User: What is the target, and what is its site like?

Reply: It is an HNH endonuclease 5 domain-containing protein from a marine sediment metagenome, possibly a single domain of it. The site is a largely hydrophobic helical surface with charged residues and loops alongside. All structures here are computer models, and the binding outcomes are predictions drawn from them.

User: Here is the target: MKCQKCNGDFEEKDIDESHDIPKWCGGTDLDGRHYLCKKCHGVYEWVIIKIIWEAHTNIVKQLLRGKIKRFSIKYFGEVDDPQTITET

And the starting 92-residue minibinder: NFKKAMNELDNAKVKYGPDSKKFRKAARKARRLIMKKAREAKALAGSEAIYEKLYLKEMIKVNKRALKVIPESDKPLIKKMIRIFEERLKKL

This is the structural model for those sequences.
């Protein structure tokens, strides 16, 4: 079988079936698949781990910044957005 | 913490290879820490719908930025991921 990244030839047992979006990060069986040798599969996961961490770091920062801004507006009387801050 | 786990993952990749058991073990640890961070993000968002929209937008942004600095051989898979996330975002 051929690795779809390095184009090397591998025995079937040495090729991984990889989801285009890993299930642990929101992938589904309908998103498609690719076939990678174990080395290329590890590198792909390494890249995805870094991307997803950065994405969640940014999400948390955005949400915290938004909470601080809405708290400040509520406390000091400025209203830029008529929607109320919801607590969770 | 994640910096320590990422250093362990990077070291395992260099020393033992990305196809090694030690790399896979380090990757599982990193994934668990990411899932913990995802739970924090969901709690701060206050709803699954708000979190999902932010997740899709941010994943598209970070993946597009990654295209500027990754090798050409990695780009097709990342571009495919971007397309999938963009399609999901359109449905929201």
């Amino acid at each position: 079988m051929k690795c779809q990244k390095c184009n090397g030839d591998f025995e079937e047992k040495d090729i991984d079936e990889s989801h285009d979006i890993p299930k642990w990060c929101g992938g589904t069986d309908l998103d498609g698949r690719h076939y990678l040798c174990k080395k290329c599969h590890g590198v792909y996961e390494w890249v995805i781990i870094k991307i997803i961490w950065e994405a969640h770091t940014n999400i948390v920062k955005q949400l915290l910044r938004g909470k601080i801004k809405r708290f400040s507006i509520k406390y000091f009387g400025e209203v830029d957005d008529p929607q109320t801050i919801t607590e969770t | 913490n994640f910096k320590k786990a990422m250093n362990e993952l990077d070291n395992a990749k260099v020393k033992y290879g990305p196809d090694s058991k030690k790399f896979r073990k380090a990757a599982r640890k990193a994934r668990r820490l990411i899932m913990k961070k995802a739970r924090e993000a969901k709690a701060l968002a206050g709803s699954e719908a708000i979190y999902e929209k932010l997740y899709l937008k941010e994943m598209i942004k970070v993946n597009k930025r990654a295209l500027k600095v990754i090798p050409e051989s990695d780009k097709p898979l990342i571009k495919k991921m971007i397309r999938i996330f963009e399609e999901r975002l359109k449905k929201l």

Each round makes replacements in the parent, the best binder so far. The first has V to A at position 62 and I to V at position 84. Binder V62 touches target I51, E54 and A55; binder I84 touches target I21 and D31. How does binding shift, if at all?

Reply: It is predicted to shift upward, so this becomes the parent. A62 keeps target I51 and E54, and V84 keeps I21. Smaller side chains may let the helices settle closer, but neither replacement is isolated.

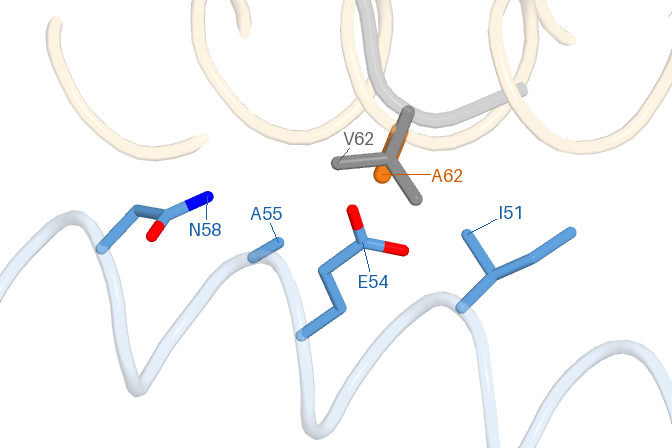
V to A at position 62 beside target I51, E54 and A55, with the old side chain gray, the new one orange and target residues blue. These views use one predicted model apiece and draw its polar contacts as dashes; the text follows the consensus of the predictions, so the two can differ.

User: Next come F to I at position 23, M to R at position 81 and R to F at position 88. F23 lies against target G42 and W46, and M81 against I21 and I48. R88 hydrogen-bonds to the target's G26 backbone and salt-bridges D31. What's the verdict?

Reply: Unfavorable: weaker predicted binding. I23 has no lasting contact. R81 trades target I21 for a bond to the D20 backbone, and F88 merely rests against D31. Lost packing, lost polar bonds or charge beside hydrophobic residues could each contribute.

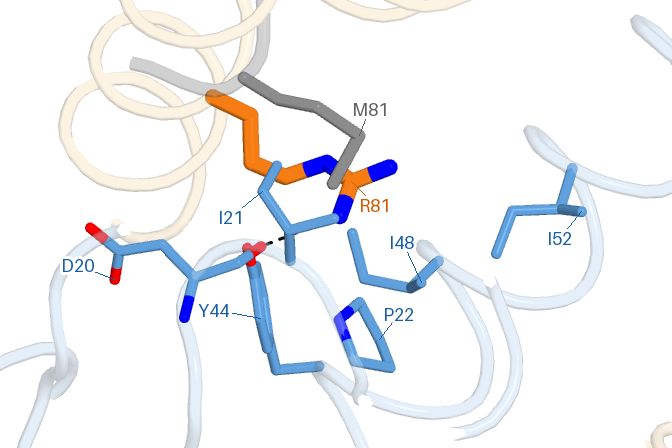
M to R at position 81 among target D20, I21, Y44 and I48.

User: Would A to V at position 30, where alanine meets target I49, bind less well than the parent?

Reply: No, about as well in the model, so the parent stays. V30 only grazes target I49, so the added bulk apparently buys little.

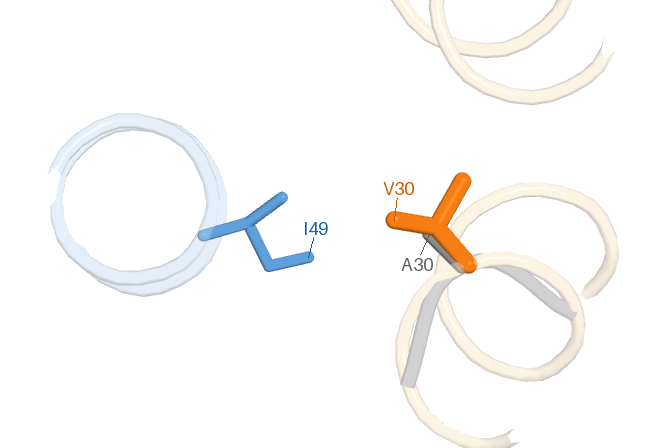
A to V at position 30 beside target I49.

User: D10 hydrogen-bonds to target W46 and salt-bridges K50. Does D to W at position 10 reduce affinity?

Reply: No, predicted affinity seems steady. W10 leans on target W46 without either polar bond. Those bonds may be dispensable, or the new packing may compensate.

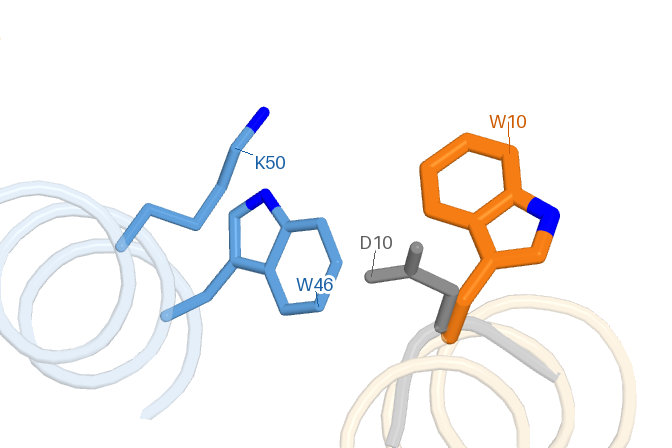
D to W at position 10 near target W46 and K50.

User: R31 touches target W24 and I49 and salt-bridges E45. Tell me plainly whether R to D at position 31 helps or harms.

Reply: It harms predicted binding. D31 in the binder keeps only target W24. The short acid probably cannot reach I49, and it puts negative charge near E45.

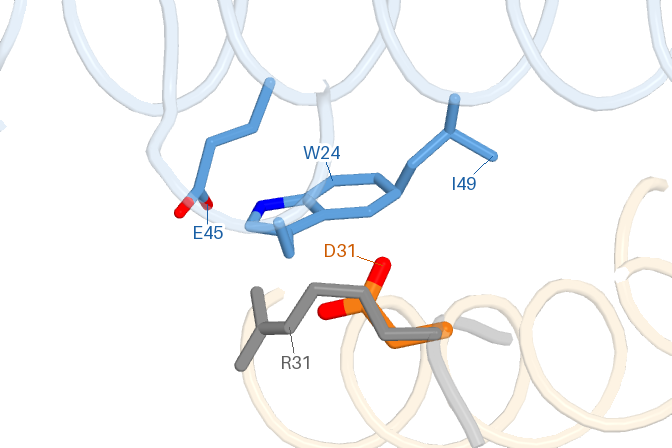
R to D at position 31 near target W24, E45 and I49.

User: D19 touches target K38 and K39; M59 touches target I51, I52 and A55. How does binding shift with D to E at position 19 and M to W at position 59?

Reply: Downward, by prediction. E19 keeps both lysines. W59 swaps target A55 for C25, which binder Y55 stops resting against. Crowding by the large ring is plausible, though not isolated.

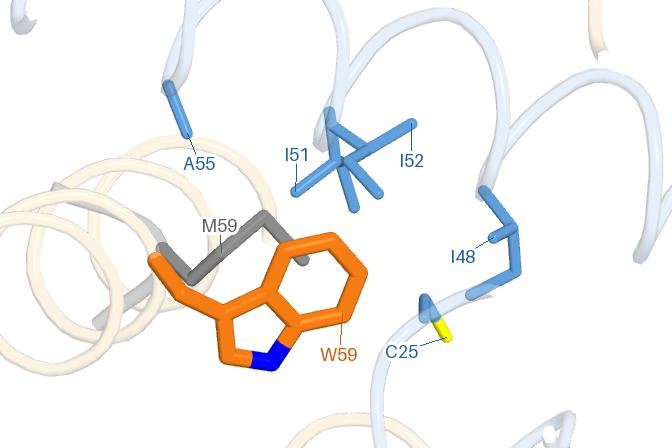
M to W at position 59 near target C25, I51, I52 and A55.

User: What's the verdict on R to S at position 88, where arginine bonds to the target's G26 backbone and D31?

Reply: Unfavorable: binding is computed to weaken. S88 holds no lasting contact. Reaching this loop seems to need a long hydrogen-bond donor, which phenylalanine also fails to supply.

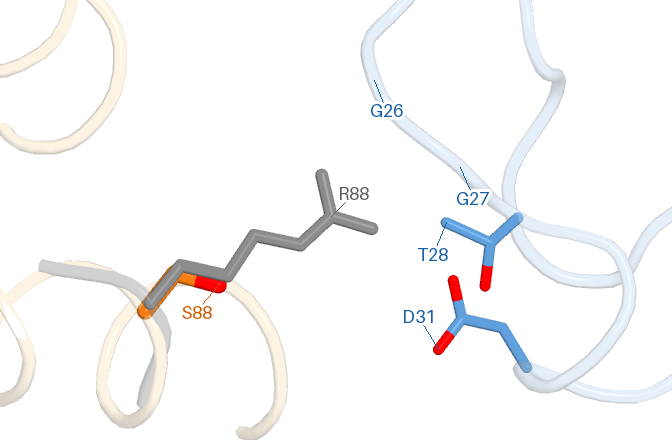
R to S at position 88 near target G26 and D31.

User: Now D to E at position 19, L to R at position 44 and E to D at position 58. D19 meets target K38 and K39, and L44 meets V60, L63 and L64. E58 touches target A55, N58 and I59 and hydrogen-bonds to Q62. Would this bind less well?

Reply: Yes, less well in the model. E19 keeps its partners, while R44 retains only target L63. D58 loses N58 but keeps the Q62 bond and adds one to the I59 backbone. Charge on a hydrophobic patch makes R44 a suspect, without proof.

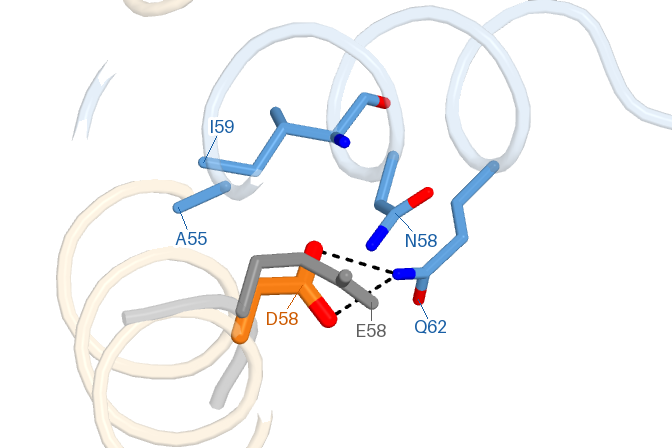
E to D at position 58 near target N58, I59 and Q62.

User: Take A to V at position 30, N to L at position 63 and M to W at position 81. A30 touches target I49, N63 touches I51, and M81 touches I21 and I48. Does affinity fall?

Reply: No, predicted affinity rises, and all three enter the parent. V30 brushes target I49, and binder L63 gives I51 a hydrophobic partner. W81 covers target I21, P22, C25 and I48 and hydrogen-bonds to Y44 and the D20 backbone. Since V30 alone is neutral, the gain likely involves W81, L63 or both.

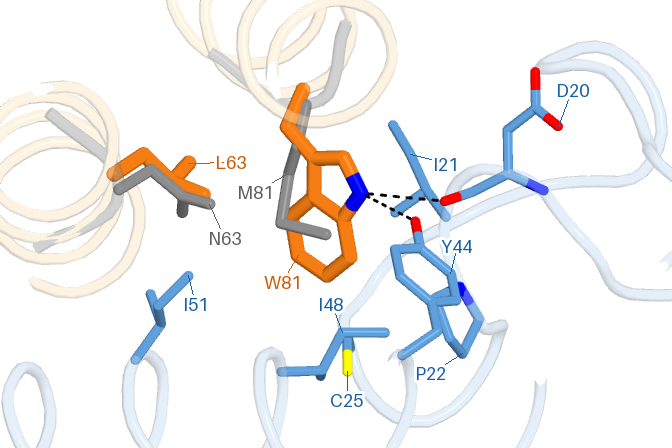
M to W at position 81 and N to L at position 63, with target D20, I21, P22, C25, Y44, I48 and I51.

User: Does F to V at position 23 help or harm, given that F23 lies against target G42 and W46?

Reply: It greatly harms predicted binding. V23 has no lasting contact, and binder L9 also loses target W46. Like isoleucine, valine probably cannot fill the space a ring occupies over the glycine.

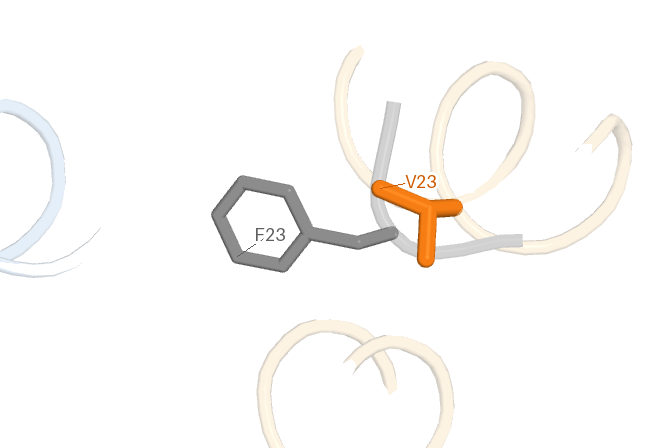
F to V at position 23, with the old binder overlaid on the new pose and no target residue near enough to draw.

User: K13 touches target W46, and F23 touches G42 and W46. How does binding shift with K to L at position 13 and F to Y at position 23?

Reply: It doesn't shift appreciably in the model. L13 still meets target W46. Y23 preserves the ring's contacts, which probably matters most, and adds hydrogen bonds to the G42 and W46 backbone without evident benefit.

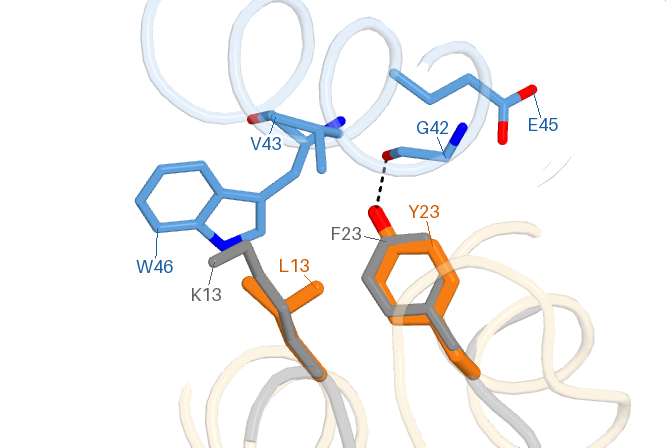
K to L at position 13 and F to Y at position 23 near target G42 and W46.

User: A38 touches target H56; L77 touches target D20, H34 and Y44. What's the verdict on A to S at position 38 with L to F at position 77?

Reply: Unfavorable: weaker modelled binding. S38 only skims target H56, and binder Y51 and Y55 lose their hold on it. F77 loses target D20. Either disturbance could be responsible.

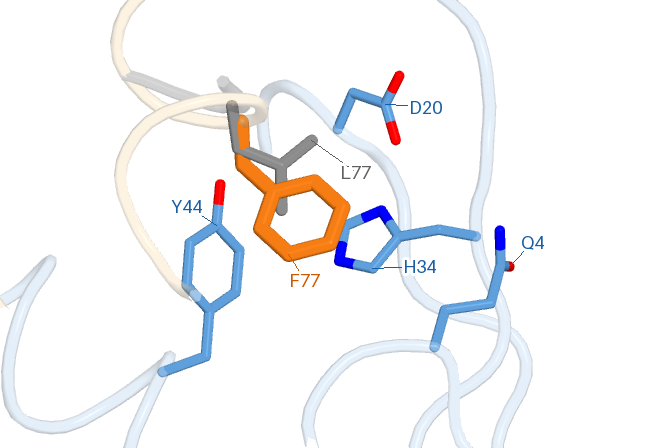
L to F at position 77 near target D20, H34 and Y44.

User: D10 bonds to target W46 and K50, and L77 meets D20, H34 and Y44. Would D to A at position 10 with L to Y at position 77 bind less well?

Reply: Yes, it is expected to. A10 just touches target W46. Y77 bonds to the target's Q4 backbone but loses D20, as does binder W81. Position 10 tolerates tryptophan, so suspicion leans toward a ring at 77, though neither ring is tested alone.

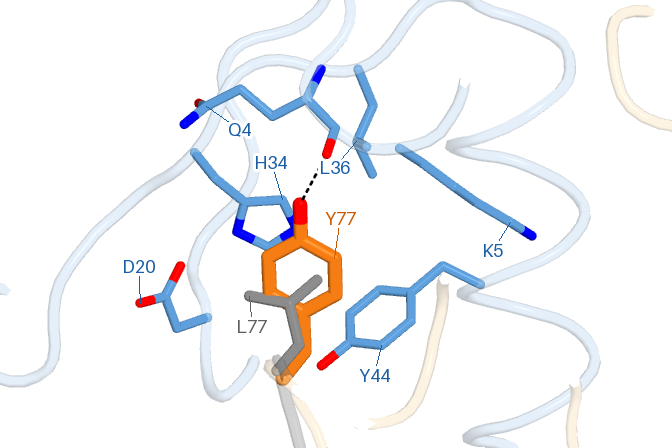
L to Y at position 77 near target Q4, D20, H34 and Y44.

User: F23 meets target G42 and W46. Y55 hydrogen-bonds to the target's C25 backbone and touches C25, I52, H56 and I59. Do F to Y at position 23 and Y to A at position 55 reduce affinity?

Reply: Yes, predicted affinity decreases. Y23 again keeps its partners and adds backbone bonds, while A55 in the binder scarcely reaches target I59. Y23 appears tolerated earlier, so losing Y55 is the likelier cause.

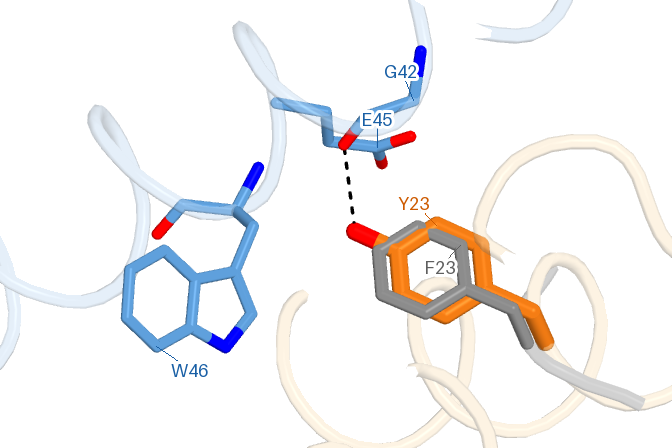
F to Y at position 23 near target G42, E45 and W46.

User: Plainly, does L to I at position 77, against target D20, H34 and Y44, help or harm?

Reply: Neither, really, as predicted. I77 keeps the same partners, suggesting that a medium aliphatic side chain fits here.

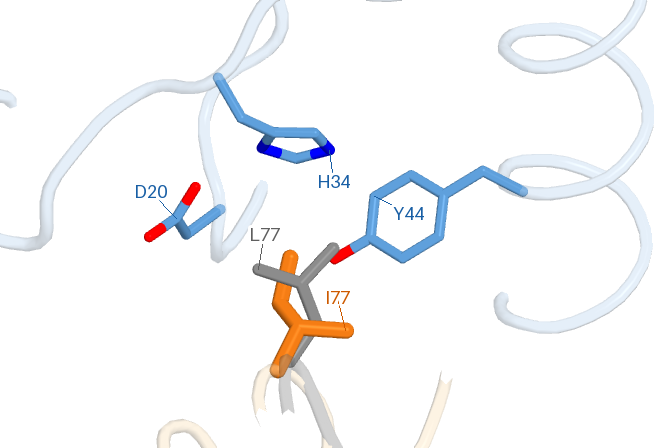
L to I at position 77 near target D20, H34 and Y44.

User: L44 now touches target L63 and L64. How does binding shift with L to I at position 44?

Reply: No real shift is predicted. I44 keeps target L63 and trades L64 for K67, apparently an equivalent hydrophobic fit.

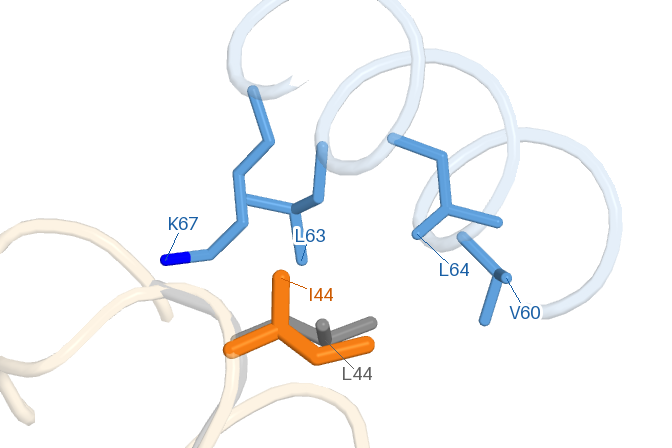
L to I at position 44 near target L63, L64 and K67.

User: What's the verdict on D to Q at position 10, where aspartate bonds to target W46 and K50?

Reply: Indifferent: no real computed change. Q10 rests on target W46 without those bonds. As with tryptophan, the salt bridge looks optional.

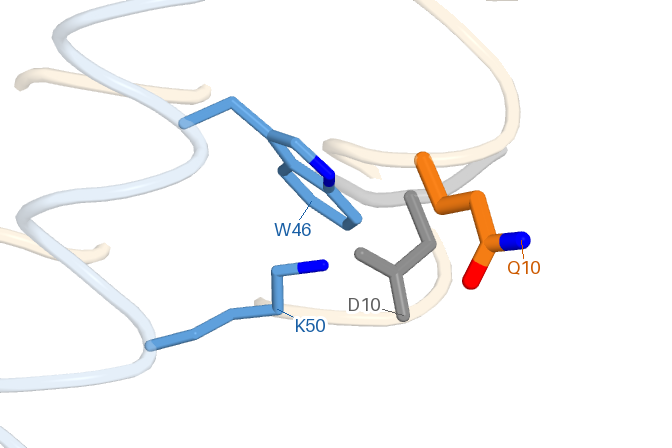
D to Q at position 10 near target W46 and K50.

User: M6, in the binder's first helix, touches target I49, K50 and W53. Would M to P at position 6 bind less well?

Reply: No, it is predicted to bind better and becomes the parent. P6 keeps only target W53, while binder V30 gains W53 and K37 gains H56. The contacts don't clearly explain the improvement; proline may subtly reposition the start of the helix.

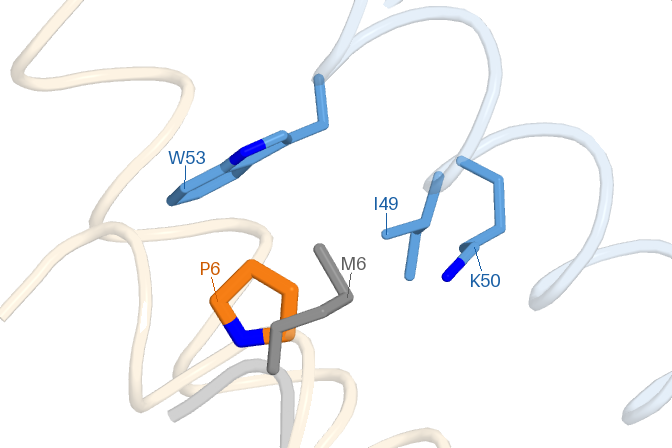
M to P at position 6 near target I49, K50 and W53.

User: A41 grazes target I59, V60 and L63. E58 touches target A55 and I59 and hydrogen-bonds to Q62. Do A to F at position 41 and E to I at position 58 reduce affinity?

Reply: Yes, modelled affinity decreases. F41 presses against target H56, I59, V60 and L63. I58 touches A55, N58, I59 and Q62 but cannot make the hydrogen bond, and binder Y51 loses its bond to H56. The extra packing may not repay those losses.

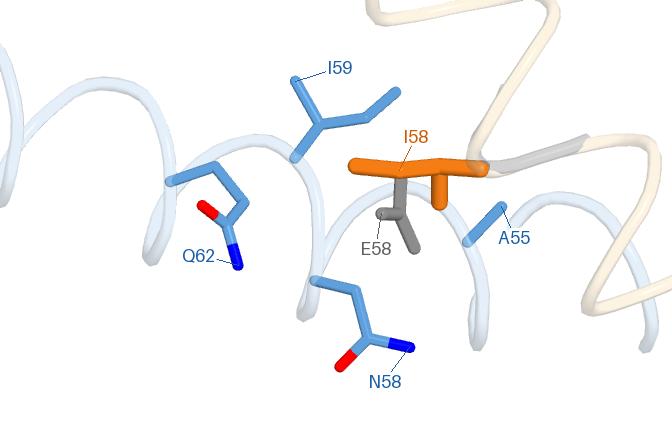
E to I at position 58 near target A55, N58, I59 and Q62.

User: Which design is best overall?

Reply: The parent carrying P6, V30, A62, L63, W81 and V84. It is predicted to bind far better than the start, with a confidently modelled interface.

Its sequence is: NFKKAPNELDNAKVKYGPDSKKFRKAARKVRRLIMKKAREAKALAGSEAIYEKLYLKEMIKALKRALKVIPESDKPLIKKWIRVFEERLKKL

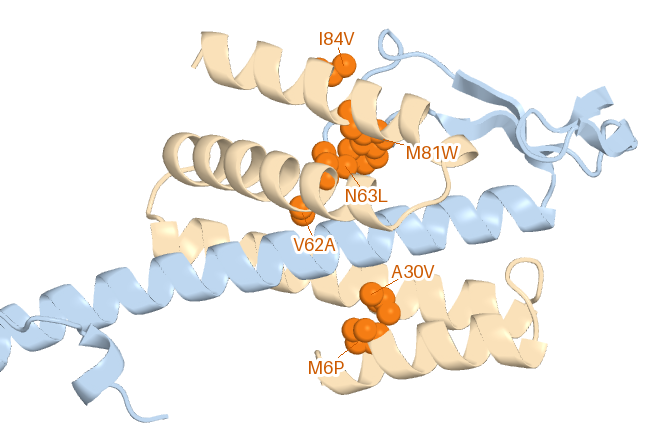
The final complex, with the target pale blue, the binder pale orange and side chains that differ from the start as orange spheres.

User: What does this target want from a binder?

Reply: The predictions favor an aromatic ring at binder position 23 over target G42 and W46, arginine at 31 beside target E45, and arginine at 88 reaching the G26 loop. Replacing these singly with valine, aspartate and serine, respectively, weakens predicted binding.

Combined replacements point less firmly to binder Y55 spanning target C25 and H56, W81 over target I21 and I48, binder L63 against target I51, and small side chains at 62 and 84. Proline is favored at 6, leucine or isoleucine suits 44 and 77, and position 10 is permissive.

The models caution against rings at 41, 59 and 77, arginine at 44 or 81, and disturbing the contacts around target H56, though each warning comes from combined replacements. More contacts alone do not ensure stronger predicted binding.